Client: The target is a bacterial glutaredoxin: MAKVLTYTVDYCPYCKKAKALLRDKGVDFEDIDITANEDEMREKLSGITGGRTTVPQIFINGVHVGGYTDLKALNDSGKLDEMLAQ

The starting minibinder is: QPPPTLRDLRDAIELFEDTLELIRRALRNPKLLADPRARRFFERVYEVIEDLRDRGRGLRARDPDKMRDIVDIKPDVYDLRERLVDTYNRVVQ

Modelled complex:
């Protein structure tokens, strides 16, 4: 099973859409909700993504995929299925 | 489920614009500005809704999947509006 990790806030509709897309794929993922400590956690995100402070941010098997738009593009192209199979 | 219409998209954009105005009016209130957590919540939601509004305004009628992404967010924005009003009432009284 692919290891999937999301960083999200509870007020962002794109965070909900990213998680819904992963659920539709049948993927078990770990969600890190950063709402309670958002400023500090967004700085942490910058460090582990090479500069991204936005949410959502998705990692698959330790590889940074990007945000919702990036995840959707991988899904639409079929590449997400390949990544999840590894 | 049926594809979204241009009317559906216009309705969503109107909701987003109404929500932005609600937030702008709230952020003029000194009691709200003096509550750092509430002020930050309003500011963060403003950024989210502004991005949604801009994305919706950029769509063409022939992009039904992208229109669906925007139109399907309406319930989430209604939920956010309720949270904004509840927060405002709690802080401003």
């Amino acid at each position: 099973m692919a290891k999937v990790l999301t960083y999200t806030v509870d007020y962002c509709p794109y965070c909900k859409k990213a998680k819904a897309l992963l659920r539709d794929k049948g993927v078990d993922f770990e969600d890190i909700d950063i709402t309670a400590n958002e400023d500090e956690m967004r700085e942490k995100l910058s460090g582990i993504t090479g500069g991204r402070t936005t949410v959502p941010q998705i990692f698959i098997n330790g590889v940074h995929v990007g945000g919702y738009t990036d995840l959707k593009a991988l899904n639409d192209s079929g590449k997400l299925d390949e990544m999840l199979a590894q | 489920q049926p594809p979204p219409t241009l009317r559906d998209l216009r309705d969503a954009i109107e909701l987003f614009e109404d929500t932005l105005e609600l937030i702008r009016r709230a952020l003029r209130n000194p009691k709200l500005l003096a509550d750092p957590r509430a002020r930050r919540f309003f500011e963060r939601v403003y950024e989210v809704i502004e991005d949604l509004r801009d994305r919706g305004r950029g769509l063409r009628a022939r992009d039904p999947d992208k229109m669906r992404d925007i139109v399907d967010i309406k319930p989430d924005v209604y939920d956010l509006r309720e949270r904004l009003v509840d927060t405002y009432n709690r802080v401003v009284q």

Consultant: The structures and binding effects discussed here are all computed predictions, not experimental findings.

Client: Binder R55 hydrogen-bonds to and rests against target Y14, while binder D69 salt-bridges target K17 and hydrogen-bonds to Y68. Is complex formation favoured or disfavoured by R55S with D69Q?

Consultant: Disfavoured, in the prediction. No reliable pose emerges. Losing those polar links may be responsible, though the two swaps cannot be separated. The starting design remains our reference.

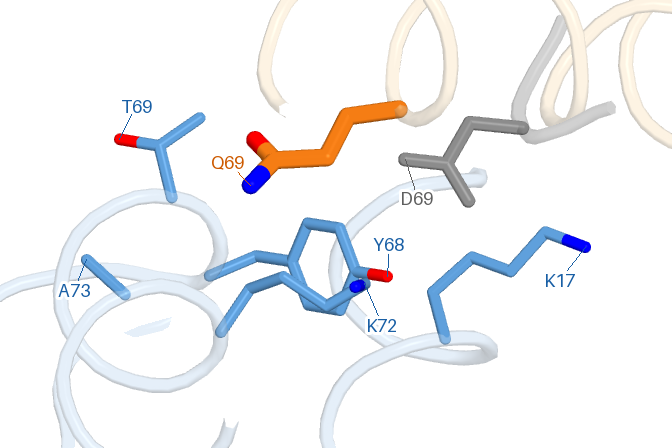
Binder D69Q near target K17, Y68 and K72, with the old side chain gray, the new one orange and target residues blue. Only one of the repeated predictions is pictured each time, with dashes for its possible hydrogen bonds; the text counts only contacts that most of the models share.

Client: Binder L80 lies against target Y11. Is modelled binding up, down or flat after L80V?

Consultant: Predicted binding is down, and the binder's placement becomes uncertain. Valine may be too short to reach the ring, so leucine stays.

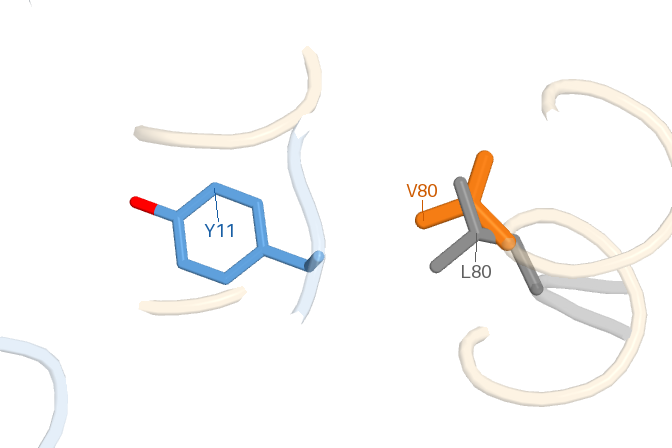
Binder L80V beside target Y11.

Client: Binder A12 and T19, in helix 1, make no lasting target contact. How do A12I and T19V together alter recognition?

Consultant: Modelled recognition improves, and this variant becomes the reference. Neither new residue engages the target, though target P13 now meets binder L52 instead of V48. The greasier side chains might firm up the binder's fold, but the contacts offer no clear explanation.

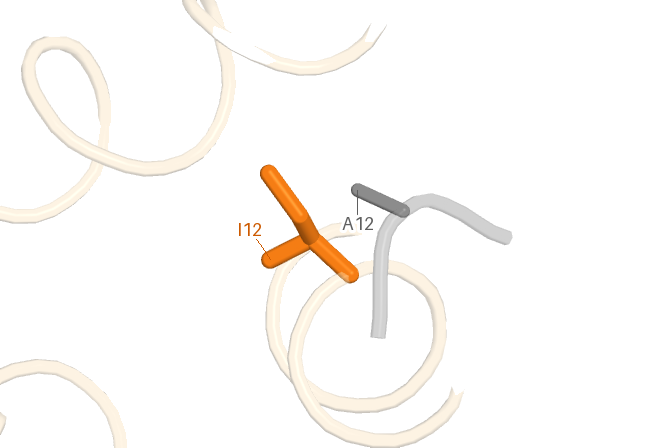
Binder A12I, with no target residue close enough to draw.

Client: Binder R55 leans on target Y14, and binder D69 holds target K17 and Y68. Does R55W with D69Y hurt computed binding?

Consultant: Yes, it badly hurts predicted binding. W55 only grazes target Y14, while Y69 settles against target T69 and K72. The aromatic pair probably cannot make up for the lost salt bridge and hydrogen bond.

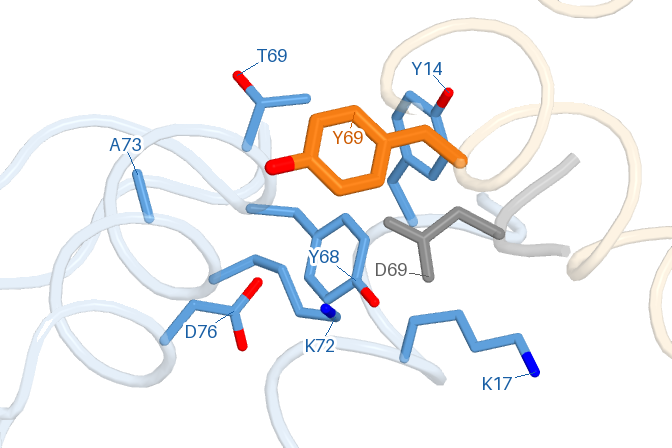
Binder D69Y among target K17, Y68, T69 and K72.

Client: Binder R44 touches target Y11 and R42 and salt-bridges E38 and D39; binder L52 covers target P13 and Y14. Is the variant with R44K and L52H predicted to bind less well than the reference?

Consultant: Yes, much weaker binding is predicted. K44 still touches target Y11 and stays near the positive R42, but loses both salt bridges. H52 keeps only target Y14. Lysine may lack the spread of arginine's forked tip, although the more polar histidine could share the blame.

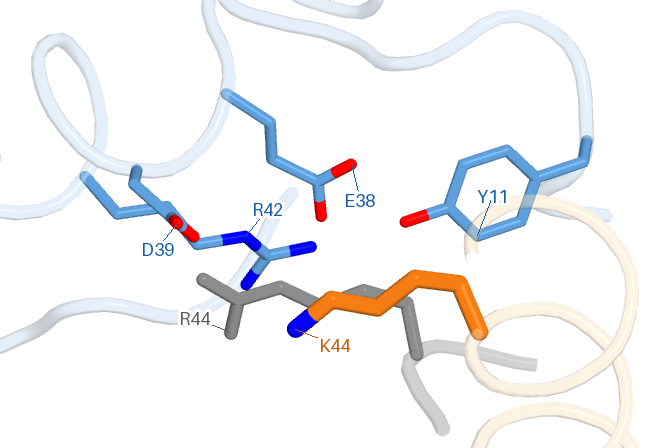
Binder R44K with target Y11, E38, D39 and R42.

Client: Is complex formation favoured by R44E alone, reversing the binder charge that pairs with target E38 and D39?

Consultant: It is predicted to be strongly disfavoured, with no dependable arrangement of the two proteins. Those two acids probably repel the glutamate.

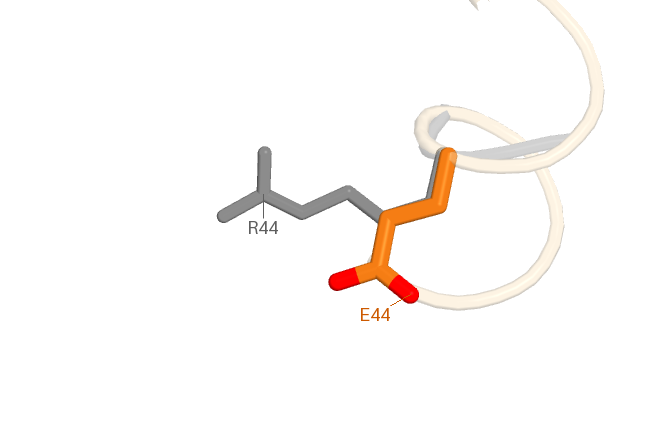
Binder R44E, with the old binder overlaid on the new pose and no target residue near enough to draw.

Client: Binder R83, in helix 4, forms a salt bridge with target D10. Up, down or flat after R83M?

Consultant: Computed binding is far down. M83 scarcely reaches D10, and binder V48 loses target Y11. The target's acidic D10 seems to need a positive partner, which methionine cannot supply.

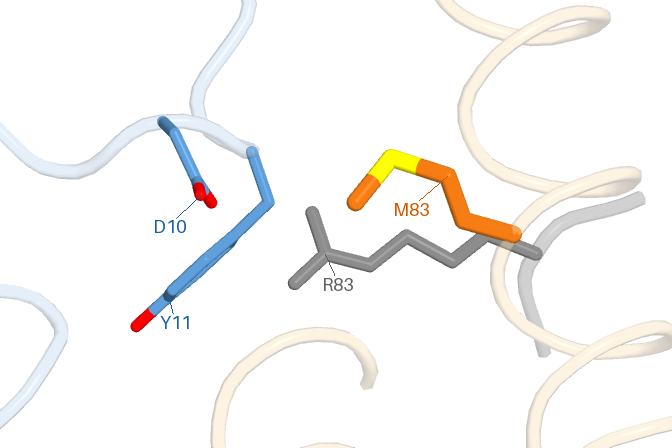
Binder R83M beside target D10 and Y11.

Client: Binder D51 has no regular target partner, whereas R44 pairs with target E38 and D39. How does R44E with D51E alter recognition?

Consultant: Predicted recognition worsens sharply, leaving no trustworthy pose. R44E is already damaging alone, and lengthening the acid at position 51 brings no evident rescue.

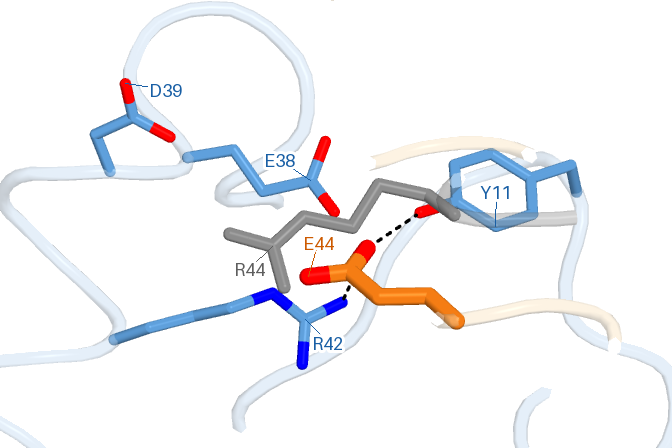
Binder R44E with target Y11, E38, D39 and R42.

Client: Binder I73 nestles against target P13 and K17, while binder E47 has no stable contact. Does E47R with I73R hurt?

Consultant: Yes, modelled binding suffers greatly, and the docking is unresolved. Arginine may fit poorly in isoleucine's nonpolar spot, but this pair does not isolate that effect.

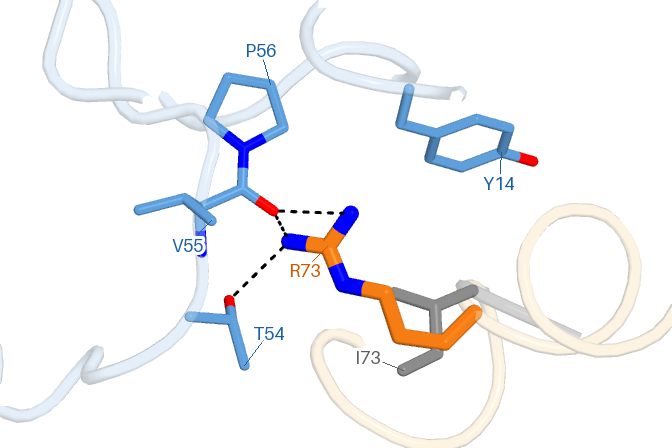
Binder I73R near target Y14, T54, V55 and P56, with the old binder overlaid on the new pose.

Client: Binder I70 brushes target Y14; binder D76 touches target P13 and salt-bridges K16. Is the variant with I70F and D76P expected to bind less well than the reference?

Consultant: Yes, weaker binding is expected. F70 still only brushes Y14, and P76 touches P13 and K16 without the salt bridge. Binder V77 gains target P13 while binder L52 loses it, among other shifts. The missing charge, or proline's tendency to disrupt a helix, may outweigh the gains.

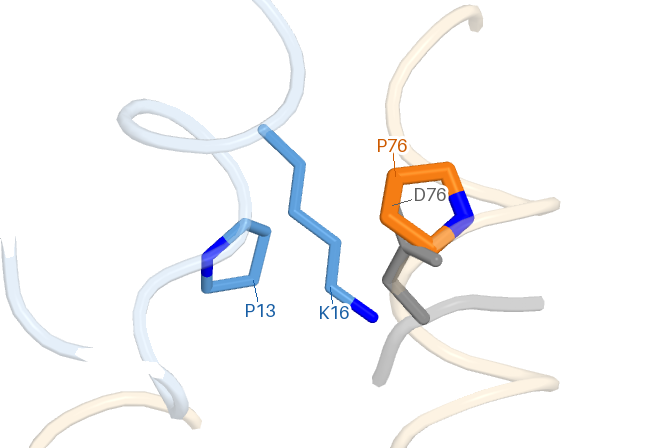
Binder D76P beside target P13 and K16.

Client: Binder V48, in helix 3, sits against target Y11. Does V48M favour or disfavour the complex?

Consultant: It favours it in the prediction, so V48M joins the reference. M48 spans target Y11, C12 and P13, suggesting that a long, flexible, nonpolar chain follows this loop better. Nearby contacts rearrange: target Y14, for example, gains binder I73 and a backbone hydrogen bond with binder D69, but loses binder R55.

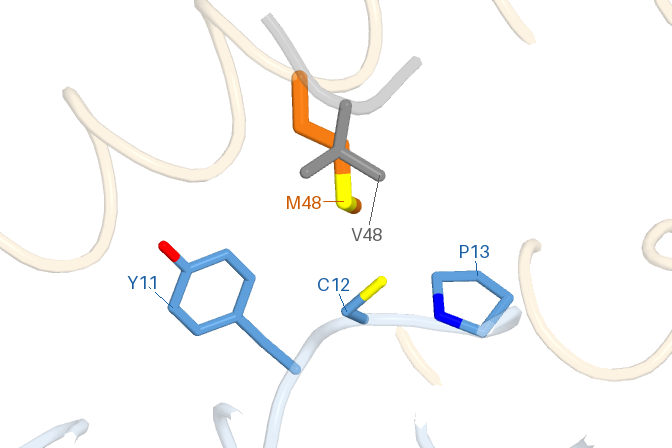
Binder V48M with target Y11, C12 and P13.

Client: Binder M48 now lines that loop, and R83 holds target D10 by a salt bridge and a hydrogen bond to its backbone. Up, down or flat after M48I with R83Y?

Consultant: Predicted binding is steeply down. I48 keeps target Y11 and C12 but misses P13, and Y83 gives up target D10, merely skimming Y11. Losing the charge probably matters, as with R83M, and isoleucine's shorter reach may add to the cost.

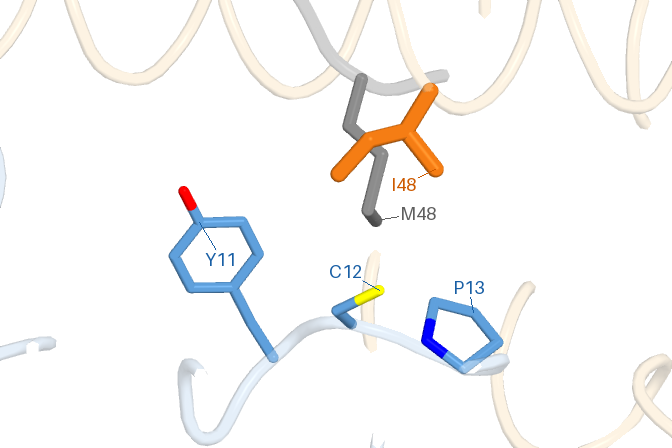
Binder M48I with target Y11, C12 and P13.

Client: Binder I73 contacts target P13, Y14 and K17. How does I73R alone alter recognition?

Consultant: Computed recognition worsens greatly, with no convincing pose, so this swap does harm without E47R. A long, positive side chain probably spoils the snug fit and may be repelled by target K17.

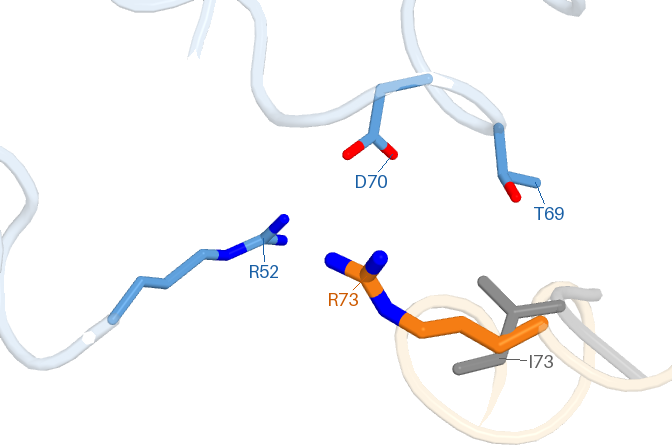
Binder I73R near target R52, T69 and D70, with the old binder overlaid on the new pose.

Client: Binder L52 now touches only target Y14. Does L52Y hurt computed binding?

Consultant: No, it is predicted to help, and this variant becomes the reference. Y52 contacts both target P13 and Y14. Its broad ring plausibly suits the proline and tyrosine surfaces, whereas the smaller histidine in the earlier pair reaches only Y14.

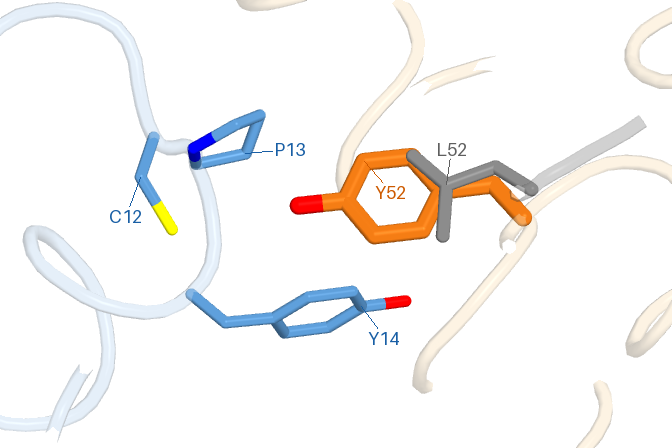
Binder L52Y beside target C12, P13 and Y14.

Client: Binder R40 salt-bridges target D39, and binder L80 now hardly meets target Y11. Is the variant with R40E and L80F predicted to bind less well than the reference?

Consultant: Yes, far weaker binding is predicted, and the binder finds no clear position. Repulsion between E40 and target D39 is a likely cause, though phenylalanine's bulk could contribute.

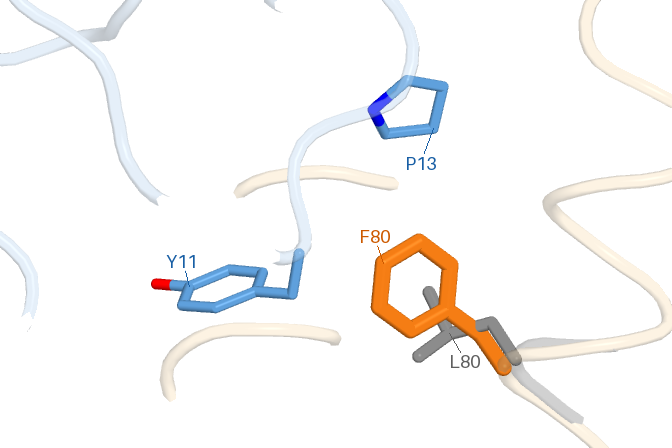
Binder L80F near target Y11 and P13, with the old binder overlaid on the new pose.

Client: Binder R44 rests on target Y11 and bridges to E38 and D39. Is complex formation favoured or disfavoured by R44N?

Consultant: Disfavoured, as modelled. N44 touches and hydrogen-bonds to target E38, but loses Y11 and both salt bridges. A short, neutral amide apparently does only part of arginine's job.

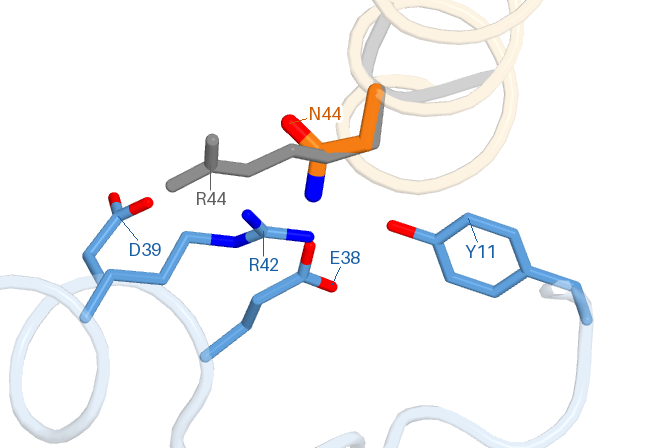
Binder R44N with target Y11, E38, D39 and R42.

Client: Which design comes out best overall?

Consultant: The one carrying A12I, T19V, V48M and L52Y, which is predicted to bind far better than the start, with a confidently modelled interface: QPPPTLRDLRDIIELFEDVLELIRRALRNPKLLADPRARRFFERVYEMIEDYRDRGRGLRARDPDKMRDIVDIKPDVYDLRERLVDTYNRVVQ

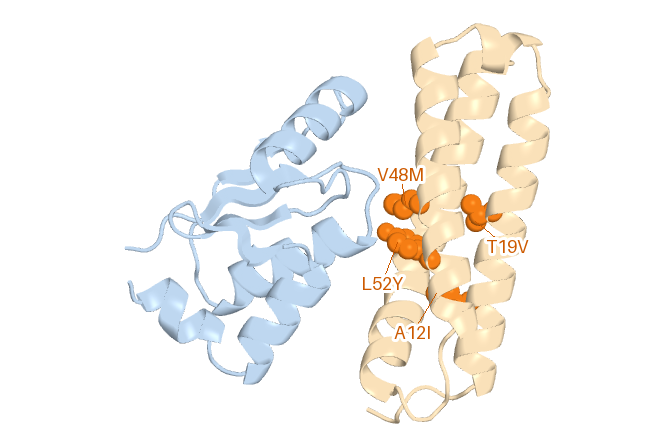
The final complex, with the target pale blue, the binder pale orange and side chains changed from the start as orange spheres.

Client: What does this target want from a binder?

Consultant: The predictions favour nonpolar and aromatic cover over target Y11 to Y14, supplied by binder helices 3 and 4. That means F41 and V45 against target Y11, a long, flexible M48 along the loop, and an aromatic Y52 and hydrophobic I73 over target P13 and Y14.

Around that patch, they favour complementary charges: binder R40 and R44 facing the target's E38 and D39 region, binder R83 facing target D10, and binder D76 facing target K16. The evidence is firmest for R44 and R83, which are each swapped alone. Away from the interface, binder I12 and V19 are favoured as a pair.

On the binder, the predictions argue against an acid or short amide at 44, arginine at 73, valine at 80 and losing the charge at 83. An acid at 40, proline at 76 and replacing D69 also look unfavourable, though only paired swaps support those cautions.